Mutating a nanobody against a Paenibacillus sigma factor

The target was a sigma factor from an unclassified Paenibacillus, possibly a single domain of it: MNEMDIKPWLIRMSQGDEEAFRAVYDLTRDQAYGLIYYLAPNKQEVPDIMSEVYIELIKSLDNYEQGQKFSSWFNGLIIRQVRNWKRKSWLAKESYAGKGEGSIFRTASFGVGRSSIPPE

The starting nanobody, numbered sequentially along its chain, was: EVQLVESGGGLVQAGGSLRLSCAASGSISFIIQDRWYRQAPGKQRELVASIFLVDGTNYVDSVKGRFTISRDNAENTLYLQMNSLKPEDTAVYYCWDRGFGLRGKDYWGQGTQVTVSS

In silico complex, binder last:
Amino acid sequence: MNEMDIKPWLIRMSQGDEEAFRAVYDLTRDQAYGLIYYLAPNKQEVPDIMSEVYIELIKSLDNYEQGQKFSSWFNGLIIRQVRNWKRKSWLAKESYAGKGEGSIFRTASFGVGRSSIPPE
Amino acid sequence: EVQLVESGGGLVQAGGSLRLSCAASGSISFIIQDRWYRQAPGKQRELVASIFLVDGTNYVDSVKGRFTISRDNAENTLYLQMNSLKPEDTAVYYCWDRGFGLRGKDYWGQGTQVTVSS
Repeated sequence: MNEMDIKPWLIRMSQGDEEAFRAVYDLTRDQAYGLIYYLAPNKQEVPDIMSEVYIELIKSLDNYEQGQKFSSWFNGLIIRQVRNWKRKSWLAKESYAGKGEGSIFRTASFGVGRSSIPPE
Repeated sequence: EVQLVESGGGLVQAGGSLRLSCAASGSISFIIQDRWYRQAPGKQRELVASIFLVDGTNYVDSVKGRFTISRDNAENTLYLQMNSLKPEDTAVYYCWDRGFGLRGKDYWGQGTQVTVSS
């Protein structure tokens, strides 16, 4: 990743520019995919983990300080999201294996960021 | 204000097909991920299919090879093509949407009923 190429896009992305988000995705997707694929035991889950990473990027970009290398900061974010995904996947498998009603999680079994549930 | 509206549900015989649509009303931003969930009576809501951007798809095992999730970016419409339907696919189907300009906020549709008779 070229740190010079991404910095202007990160600034615009923090201001809500969706073209900037697409540029950031294009500049970072190989880094994210490669690290997620290496760390995740089930490659069918890679697209969902990619989504969690980019959602967290959007939510956490205000925590990125300009003096840091973005690629290193982003790697840390990716590693954290993969660990979170593995923990949730393990818990969901145990719940489904017939532990009765001990599980509180009633939505999709994998790490979906949720701010609300439909009123119905 | 964004509102998600599902359509395309209904009654169909086993082995039949339906195509669900989910359209956003109002101003929407770039869509990062879309999902379809379903909830059968007396059961927990479950993930059916997801799409990250336009090509990162995943499916629950029970629908693989029968259901296809897709998105038309020009119309900002999410689809679920459901083929070879079985009575156990009977449920209320919900779309779920996450957009960039929403700061990663989740939006849910109101649901559309799918009933598969034997």

All structures and changes in binding were computed, not observed in experiments.

Round 1 made F30M+R98F. In the binder's CDR1, Phe30 lay against target Glu18, Phe21 and Arg22; in CDR3, Arg98 touched target Ile55 and formed a salt bridge with Glu52. The variant outperformed the start in silico and became the working design. The pose shifted, Met30 retained contact with Glu18 and Phe21, and Phe98 met target Ile55, Ile58 and Lys59. That largely nonpolar patch probably suited a hydrophobic side chain, though neither mutation was tested alone.

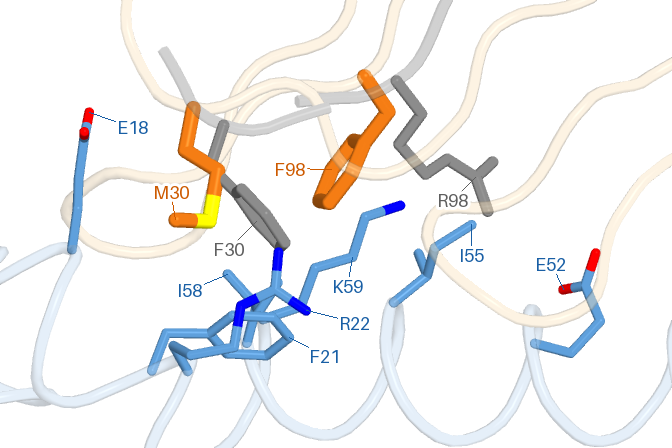
R98F and F30M, with old side chains gray and new ones orange, near target residues in blue, including Phe21 and Ile55. Here and below, any dashes link polar atoms that lie close in one sampled model; only those that persist from model to model count as bonds in the text.

Round 2 tried N58W+F98H. Asn58 in CDR2 hydrogen-bonded to target Asp48, and Phe98 covered the isoleucine patch. The pair was computed to be strongly unfavorable. No reliable pose emerged, but losing a hydrogen bond and making position 98 more polar could both have hurt.

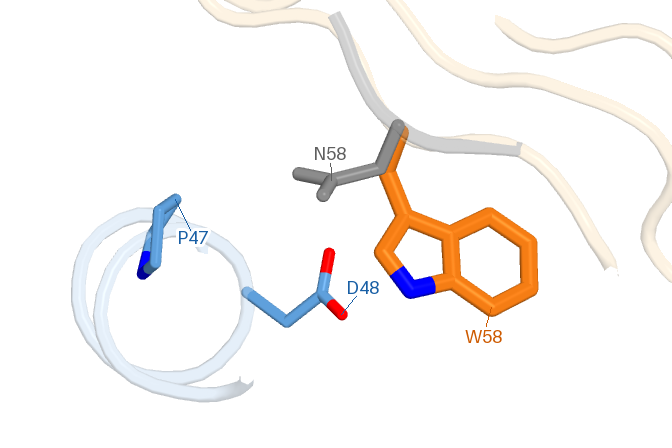
N58W overlaid on the earlier pose, beside target Pro47 and Asp48.

In round 3, S29A+F98M changed CDR1's Ser29, which had no stable contact, and Phe98 on the same patch. It underperformed the working design in silico. Its placement was uncertain; flexible methionine may have fitted less well than the ring.

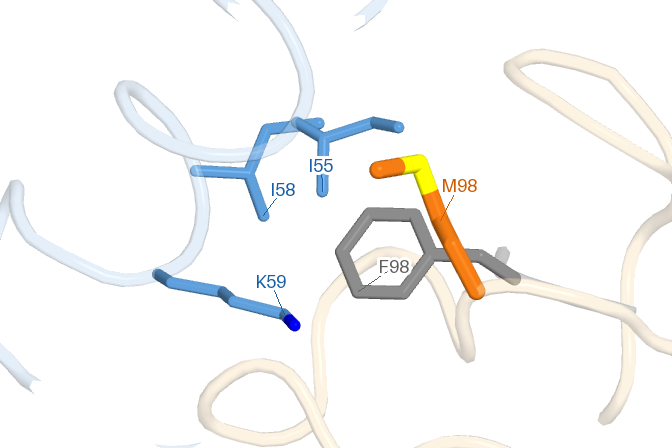
F98M with target Ile55, Ile58 and Lys59.

Round 4 introduced S50L+F100N. Ser50 in CDR2 lacked a steady partner, whereas Phe100 in CDR3 nestled among target Met13, Gly16, Asp17, Glu18, Phe21 and Ile58. The variant underperformed heavily in silico and could not be placed with confidence. A small polar amide was plausibly a poor filler for that site.

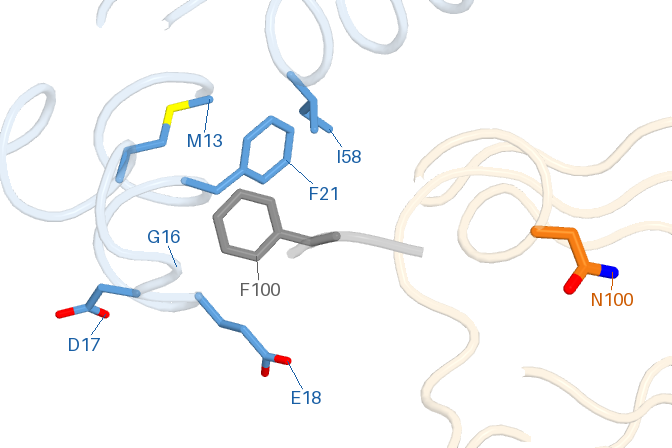
F100N on the earlier pose, near target Met13, Phe21 and Ile58.

Round 5, F52L+F100W, altered that same Phe100 and CDR2's Phe52, which rested on target Ser51 and Tyr54. This was computed to be unfavorable. Without a dependable structure, crowding by tryptophan or loss of the ring at 52 remained guesses.

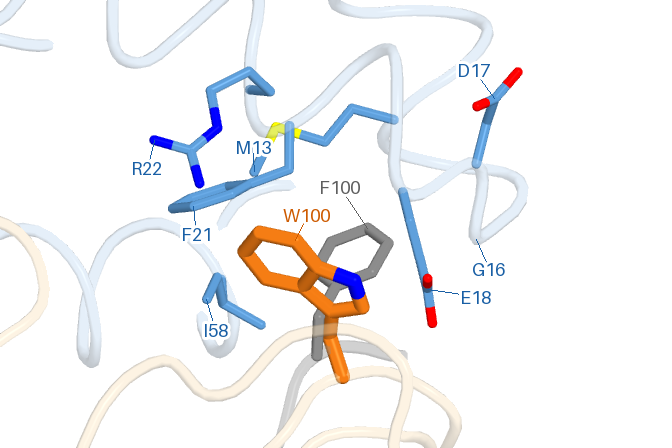
F100W superimposed on the earlier pose, with target Met13, Glu18 and Phe21.

D55K+F98Y followed in round 6. CDR2's Asp55 had no regular contact, while Phe98 lay on target Ile55, Ile58 and Lys59. In silico, the variant underperformed. Its pose was unresolved, though a hydroxyl may have been unwelcome on the nonpolar patch.

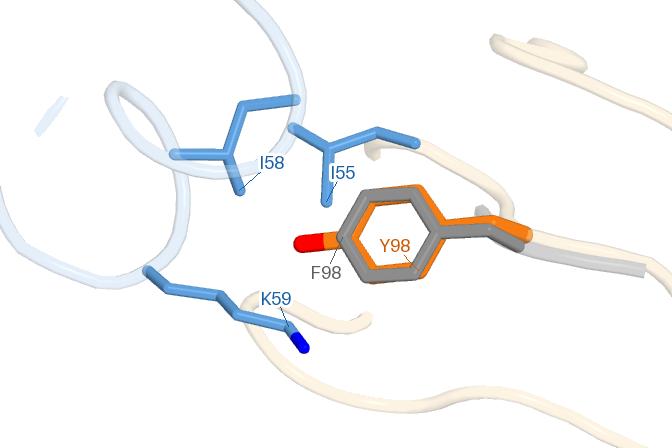
F98Y on the earlier pose, against target Ile55, Ile58 and Lys59.

Round 7 tested L53R+R103Y. Leu53 in CDR2 grazed target Phe21, and Arg103 in CDR3 hydrogen-bonded to the backbone of target Lys59. The mutations were computed to be unfavorable, with no trustworthy contacts to explain why.

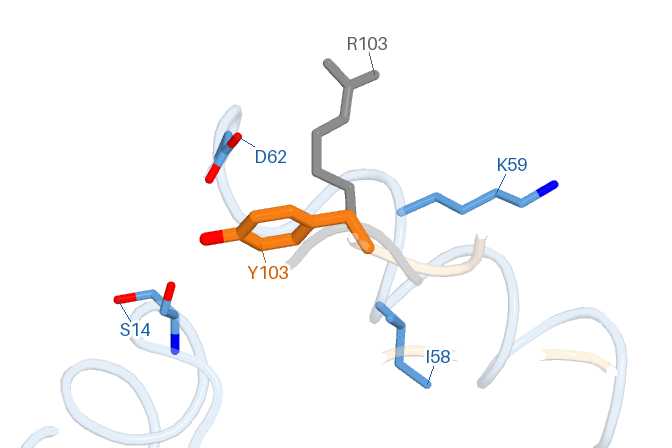
R103Y overlaid on the earlier pose, near target Lys59 and Asp62.

In round 8, R35M+G104L replaced CDR1's Arg35, salt-bridged to target Glu52, and CDR3's Gly104, which brushed target Ile58. It underperformed by a wide margin in silico. No clear pose was found, but methionine cannot form that salt bridge, a likely cost.

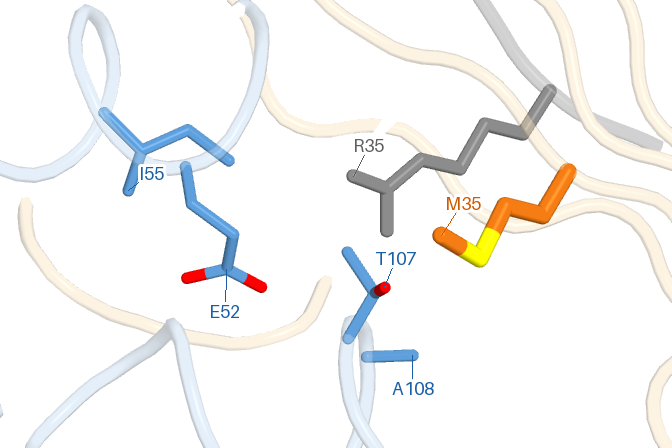
R35M near target Glu52 and Ile55.

Round 9 made F52H+N58Y, where Phe52 touched target Ser51 and Tyr54 and Asn58 bonded to target Asp48. The combination was computed to be unfavorable. The geometry was uncertain, leaving polarity at 52 and bulk at 58 as possible causes.

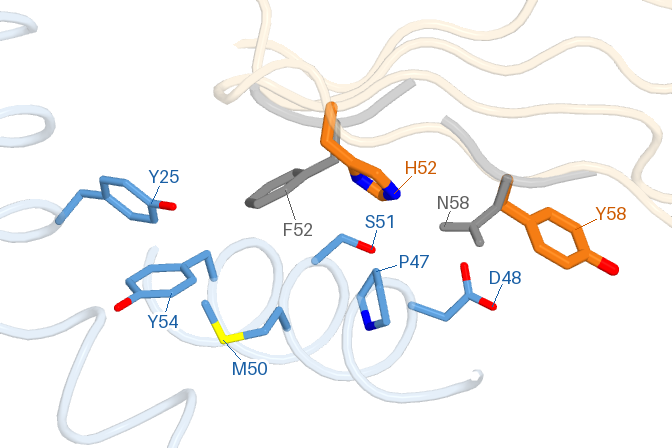
F52H and N58Y on the earlier pose, with target Asp48, Ser51 and Tyr54.

Round 10 combined V54G+D55E+F98L. CDR2's Val54 skimmed target Arg22, Asp55 had no steady partner, and Phe98 occupied its patch. The variant performed about level in silico and was not kept. In a shifted pose, Gly54 made no stable contact, Glu55 grazed target Tyr25 and Arg29, and Leu98 touched only target Ile55. A ring at 98 thus seemed dispensable in this combination.

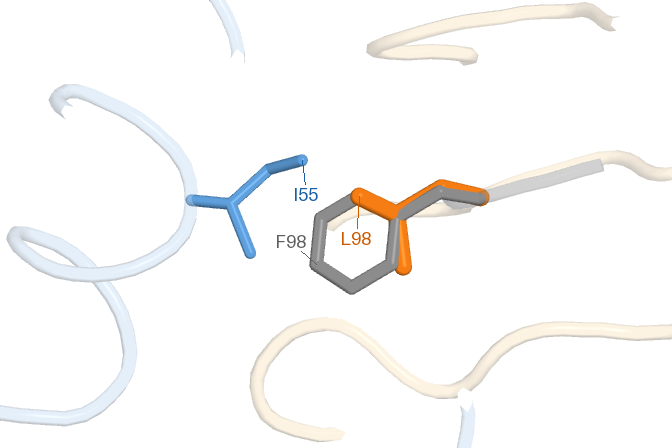
F98L beside target Ile55, with the old binder laid onto the new pose.

Round 11 brought L53F+F100L+G104D. Leu53 and Gly104 lightly touched target Phe21 and Ile58, respectively, and Phe100 filled its site. The set was computed to be roughly neutral, so the working design stood. As the pose moved, Phe53 met target Phe21 and Arg22, Asp104 met Ile58, and Leu100 kept only Gly16 and Ile58. Gains may have offset losses.

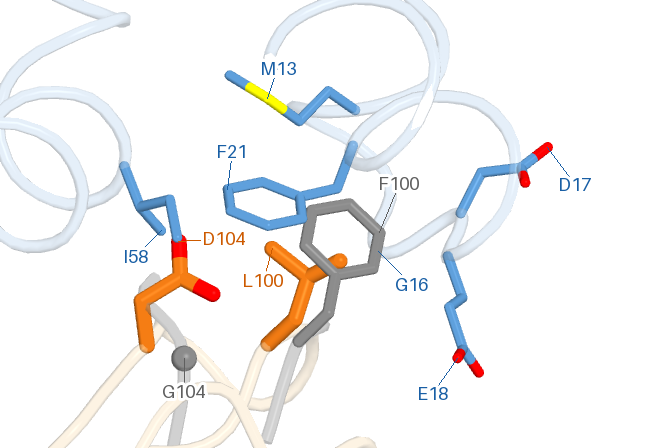
F100L and G104D near target Gly16, Phe21 and Ile58.

In round 12, I32Y+D55Y changed CDR1's Ile32, which sat against target Phe21 and Ile58, and the unengaged Asp55. The variant underperformed severely in silico. It had no reliable placement; tyrosine was perhaps too large for position 32.

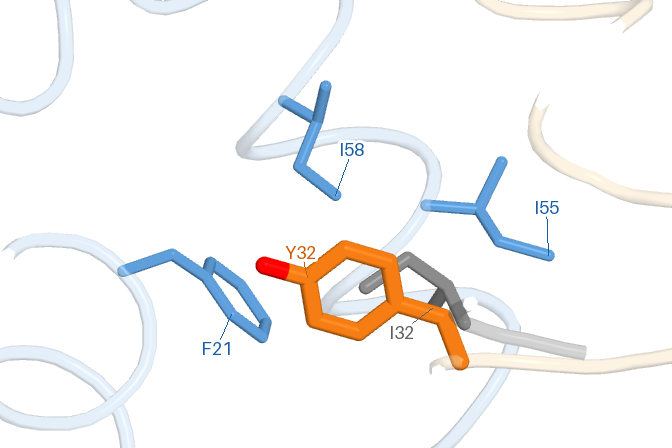
I32Y on the earlier pose, among target Phe21, Ile55 and Ile58.

Round 13 paired L53F+V54D, at residues that only just reached target Phe21 and Arg22, respectively. This variant greatly outperformed the working design in silico and replaced it. The pose adjusted, with Phe53 against target Phe21 and Tyr25 and Asp54 hydrogen-bonded to Tyr25. Aromatic packing and the new bond probably firmed up a loose edge, though their shares could not be separated.

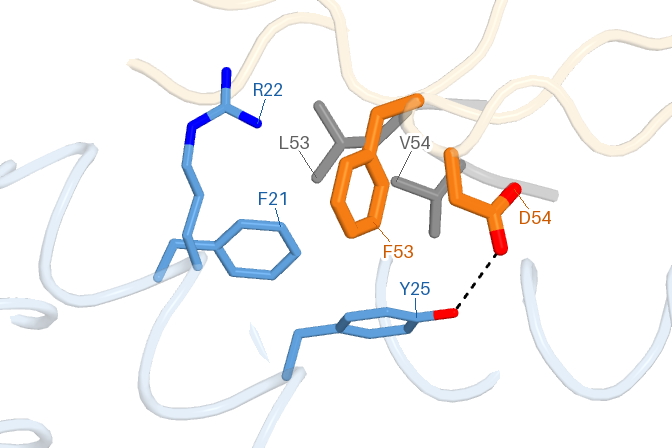
L53F and V54D with target Phe21, Arg22 and Tyr25.

Round 14 applied I32V+G56T+N58S. Ile32 touched target Phe21 and Ile58, CDR2's Gly56 had no stable contact, and Asn58 bonded to target Asp48. The trio was computed to be favorable and was carried forward. Val32 and Ser58 kept those partners, and Thr56 reached target Pro47. Binder Asp54 and Arg103 also settled against target Tyr25 and Asp62, so added packing may explain the gain.

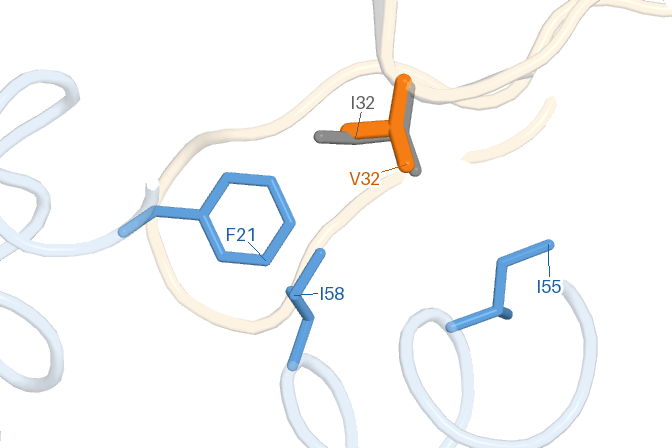
I32V with target Phe21, Ile55 and Ile58.

Round 15 tried Q33G+F53Y. CDR1's Gln33 hydrogen-bonded to target Ser51 and touched Ile55, while Phe53 lay on target Phe21 and Tyr25. The result was computed to be highly unfavorable. Tyr53 added target Arg22, but Gly33 lost both partners, and in the shifted pose binder Met30 left Glu18 and Phe21. Removing glutamine may have unseated CDR1.

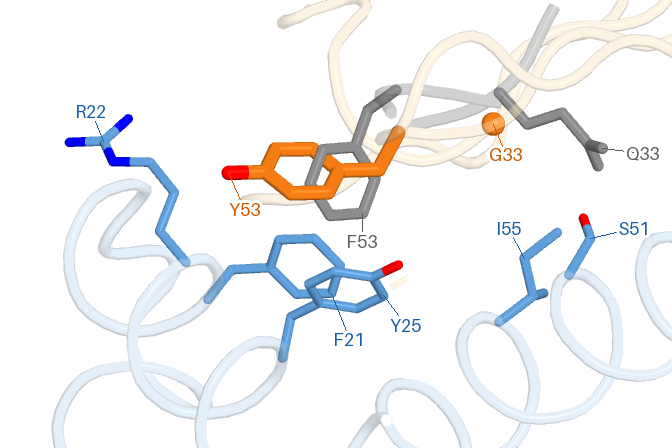
F53Y and Q33G near target Phe21, Tyr25, Ser51 and Ile55.

In round 16, F53W+S58Y+R103Y changed Phe53 on the two target rings, Ser58 bonded to target Asp48, and Arg103, now salt-bridged to target Asp62. It underperformed sharply in silico. Trp53 added target Arg22, but Tyr58 touched Asp48 without a hydrogen bond and Tyr103 disengaged. The lost polar interactions probably outweighed any extra packing.

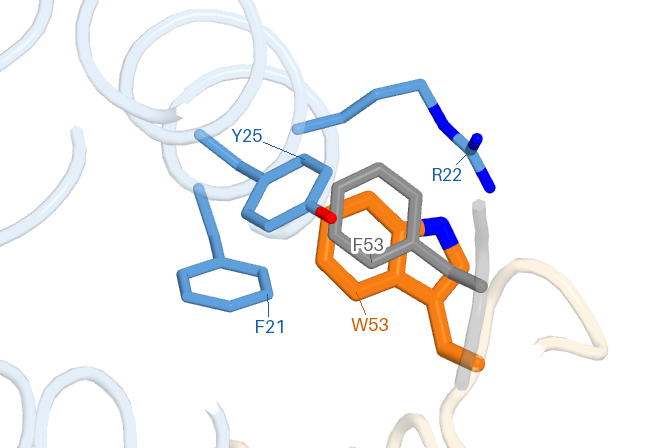
F53W against target Phe21, Arg22 and Tyr25.

Round 17 tested S50H+F53L. Ser50 faintly contacted target Asp48, and Phe53 rested on target Phe21 and Tyr25. The pair was computed to be very unfavorable. His50 gained a hydrogen bond to Asp48 and Leu53 kept both partners, but Asp54 lost its packing on Tyr25 and framework Lys64 its bond to target Gln44. These changes did not clearly explain so large a drop.

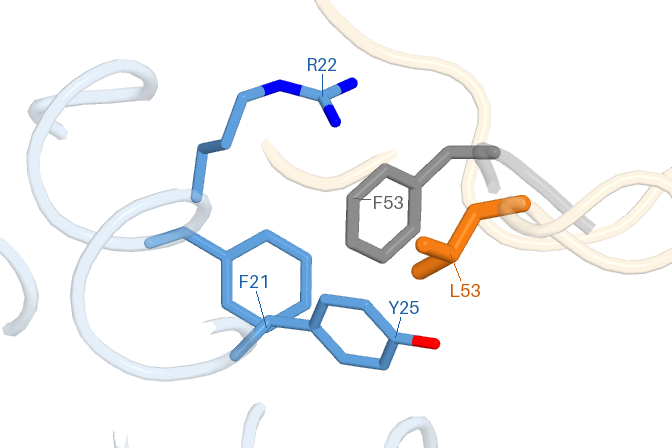
F53L beside target Phe21, Arg22 and Tyr25.

Round 18 made V32W+R35K+F100L. Val32 and Phe100 shared target Phe21 and Ile58, and Arg35 paired with target Glu52. In silico, the variant greatly underperformed. Trp32 made broad contact, reaching target Tyr25, Ser51 and Tyr54, but the pose shifted, Lys35 made no salt bridge, Leu100 covered less, and Asp54 lost its hydrogen bond. The bulky indole may have displaced its neighbors.

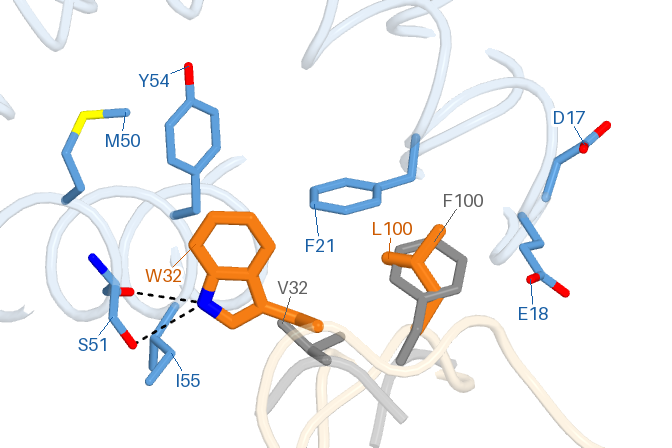
F100L and V32W near target Phe21, Ser51, Tyr54 and Ile55.

Round 19, F52I+F53S+F98M, removed binder rings from target Tyr25, Ser51 and Tyr54 (Phe52), Phe21 and Tyr25 (Phe53), and the isoleucine patch (Phe98). It was computed to be strongly unfavorable. No convincing pose remained, presumably because too much hydrophobic packing was lost.

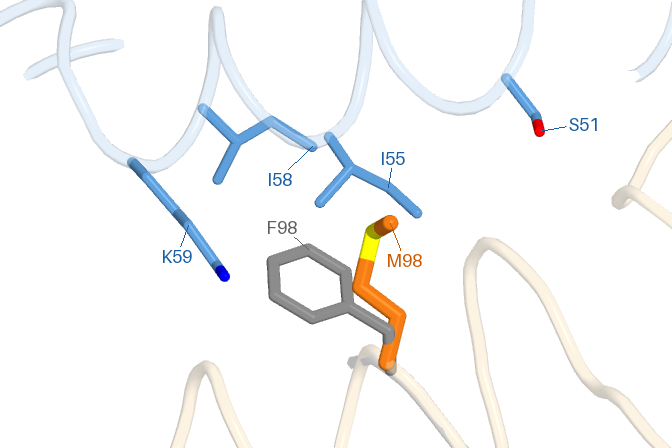
F98M on the earlier pose, near target Ile55, Ile58 and Lys59.

The best design came from round 14 and carried F30M+I32V+L53F+V54D+G56T+N58S+R98F. It far outperformed the start in silico, with a confidently predicted interface: EVQLVESGGGLVQAGGSLRLSCAASGSISMIVQDRWYRQAPGKQRELVASIFFDDTTSYVDSVKGRFTISRDNAENTLYLQMNSLKPEDTAVYYCWDFGFGLRGKDYWGQGTQVTVSS

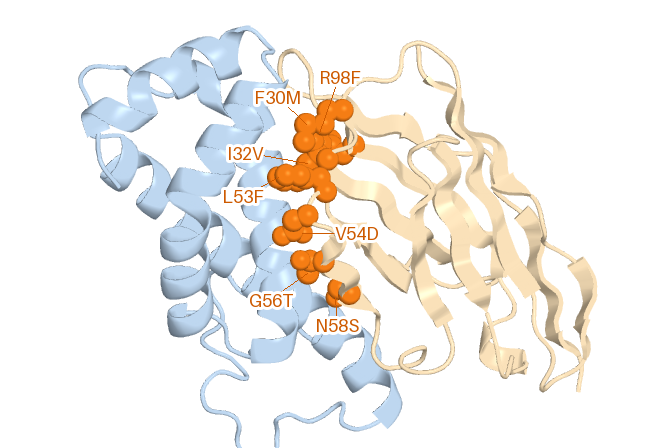
The final complex, with the target pale blue, the binder pale orange and mutated side chains as orange spheres.

Against this target, the predictions favored a hydrophobic center: binder Phe52 and Phe53 on the aromatic surface of target Phe21, Tyr25 and Tyr54, Phe98 on target Ile55 and Ile58, and Phe100 among target Met13, Phe21 and Ile58. A compact aliphatic residue suited binder position 32. Leucine at 98 or 100 at best broke even, alongside other mutations.

Around that center, the predictions favored matched polar groups: binder Arg35 and Arg103 opposite target Glu52 and Asp62, and binder Gln33, Asp54 and Ser58 hydrogen-bonded to target Ser51, Tyr25 and Asp48. Since mutations always came in groups, each preference is an inference. The predictions argued against large rings at binder positions 32 or 58, polar replacements at 98 or 100, and trading away salt bridges or hydrogen bonds for more contact surface.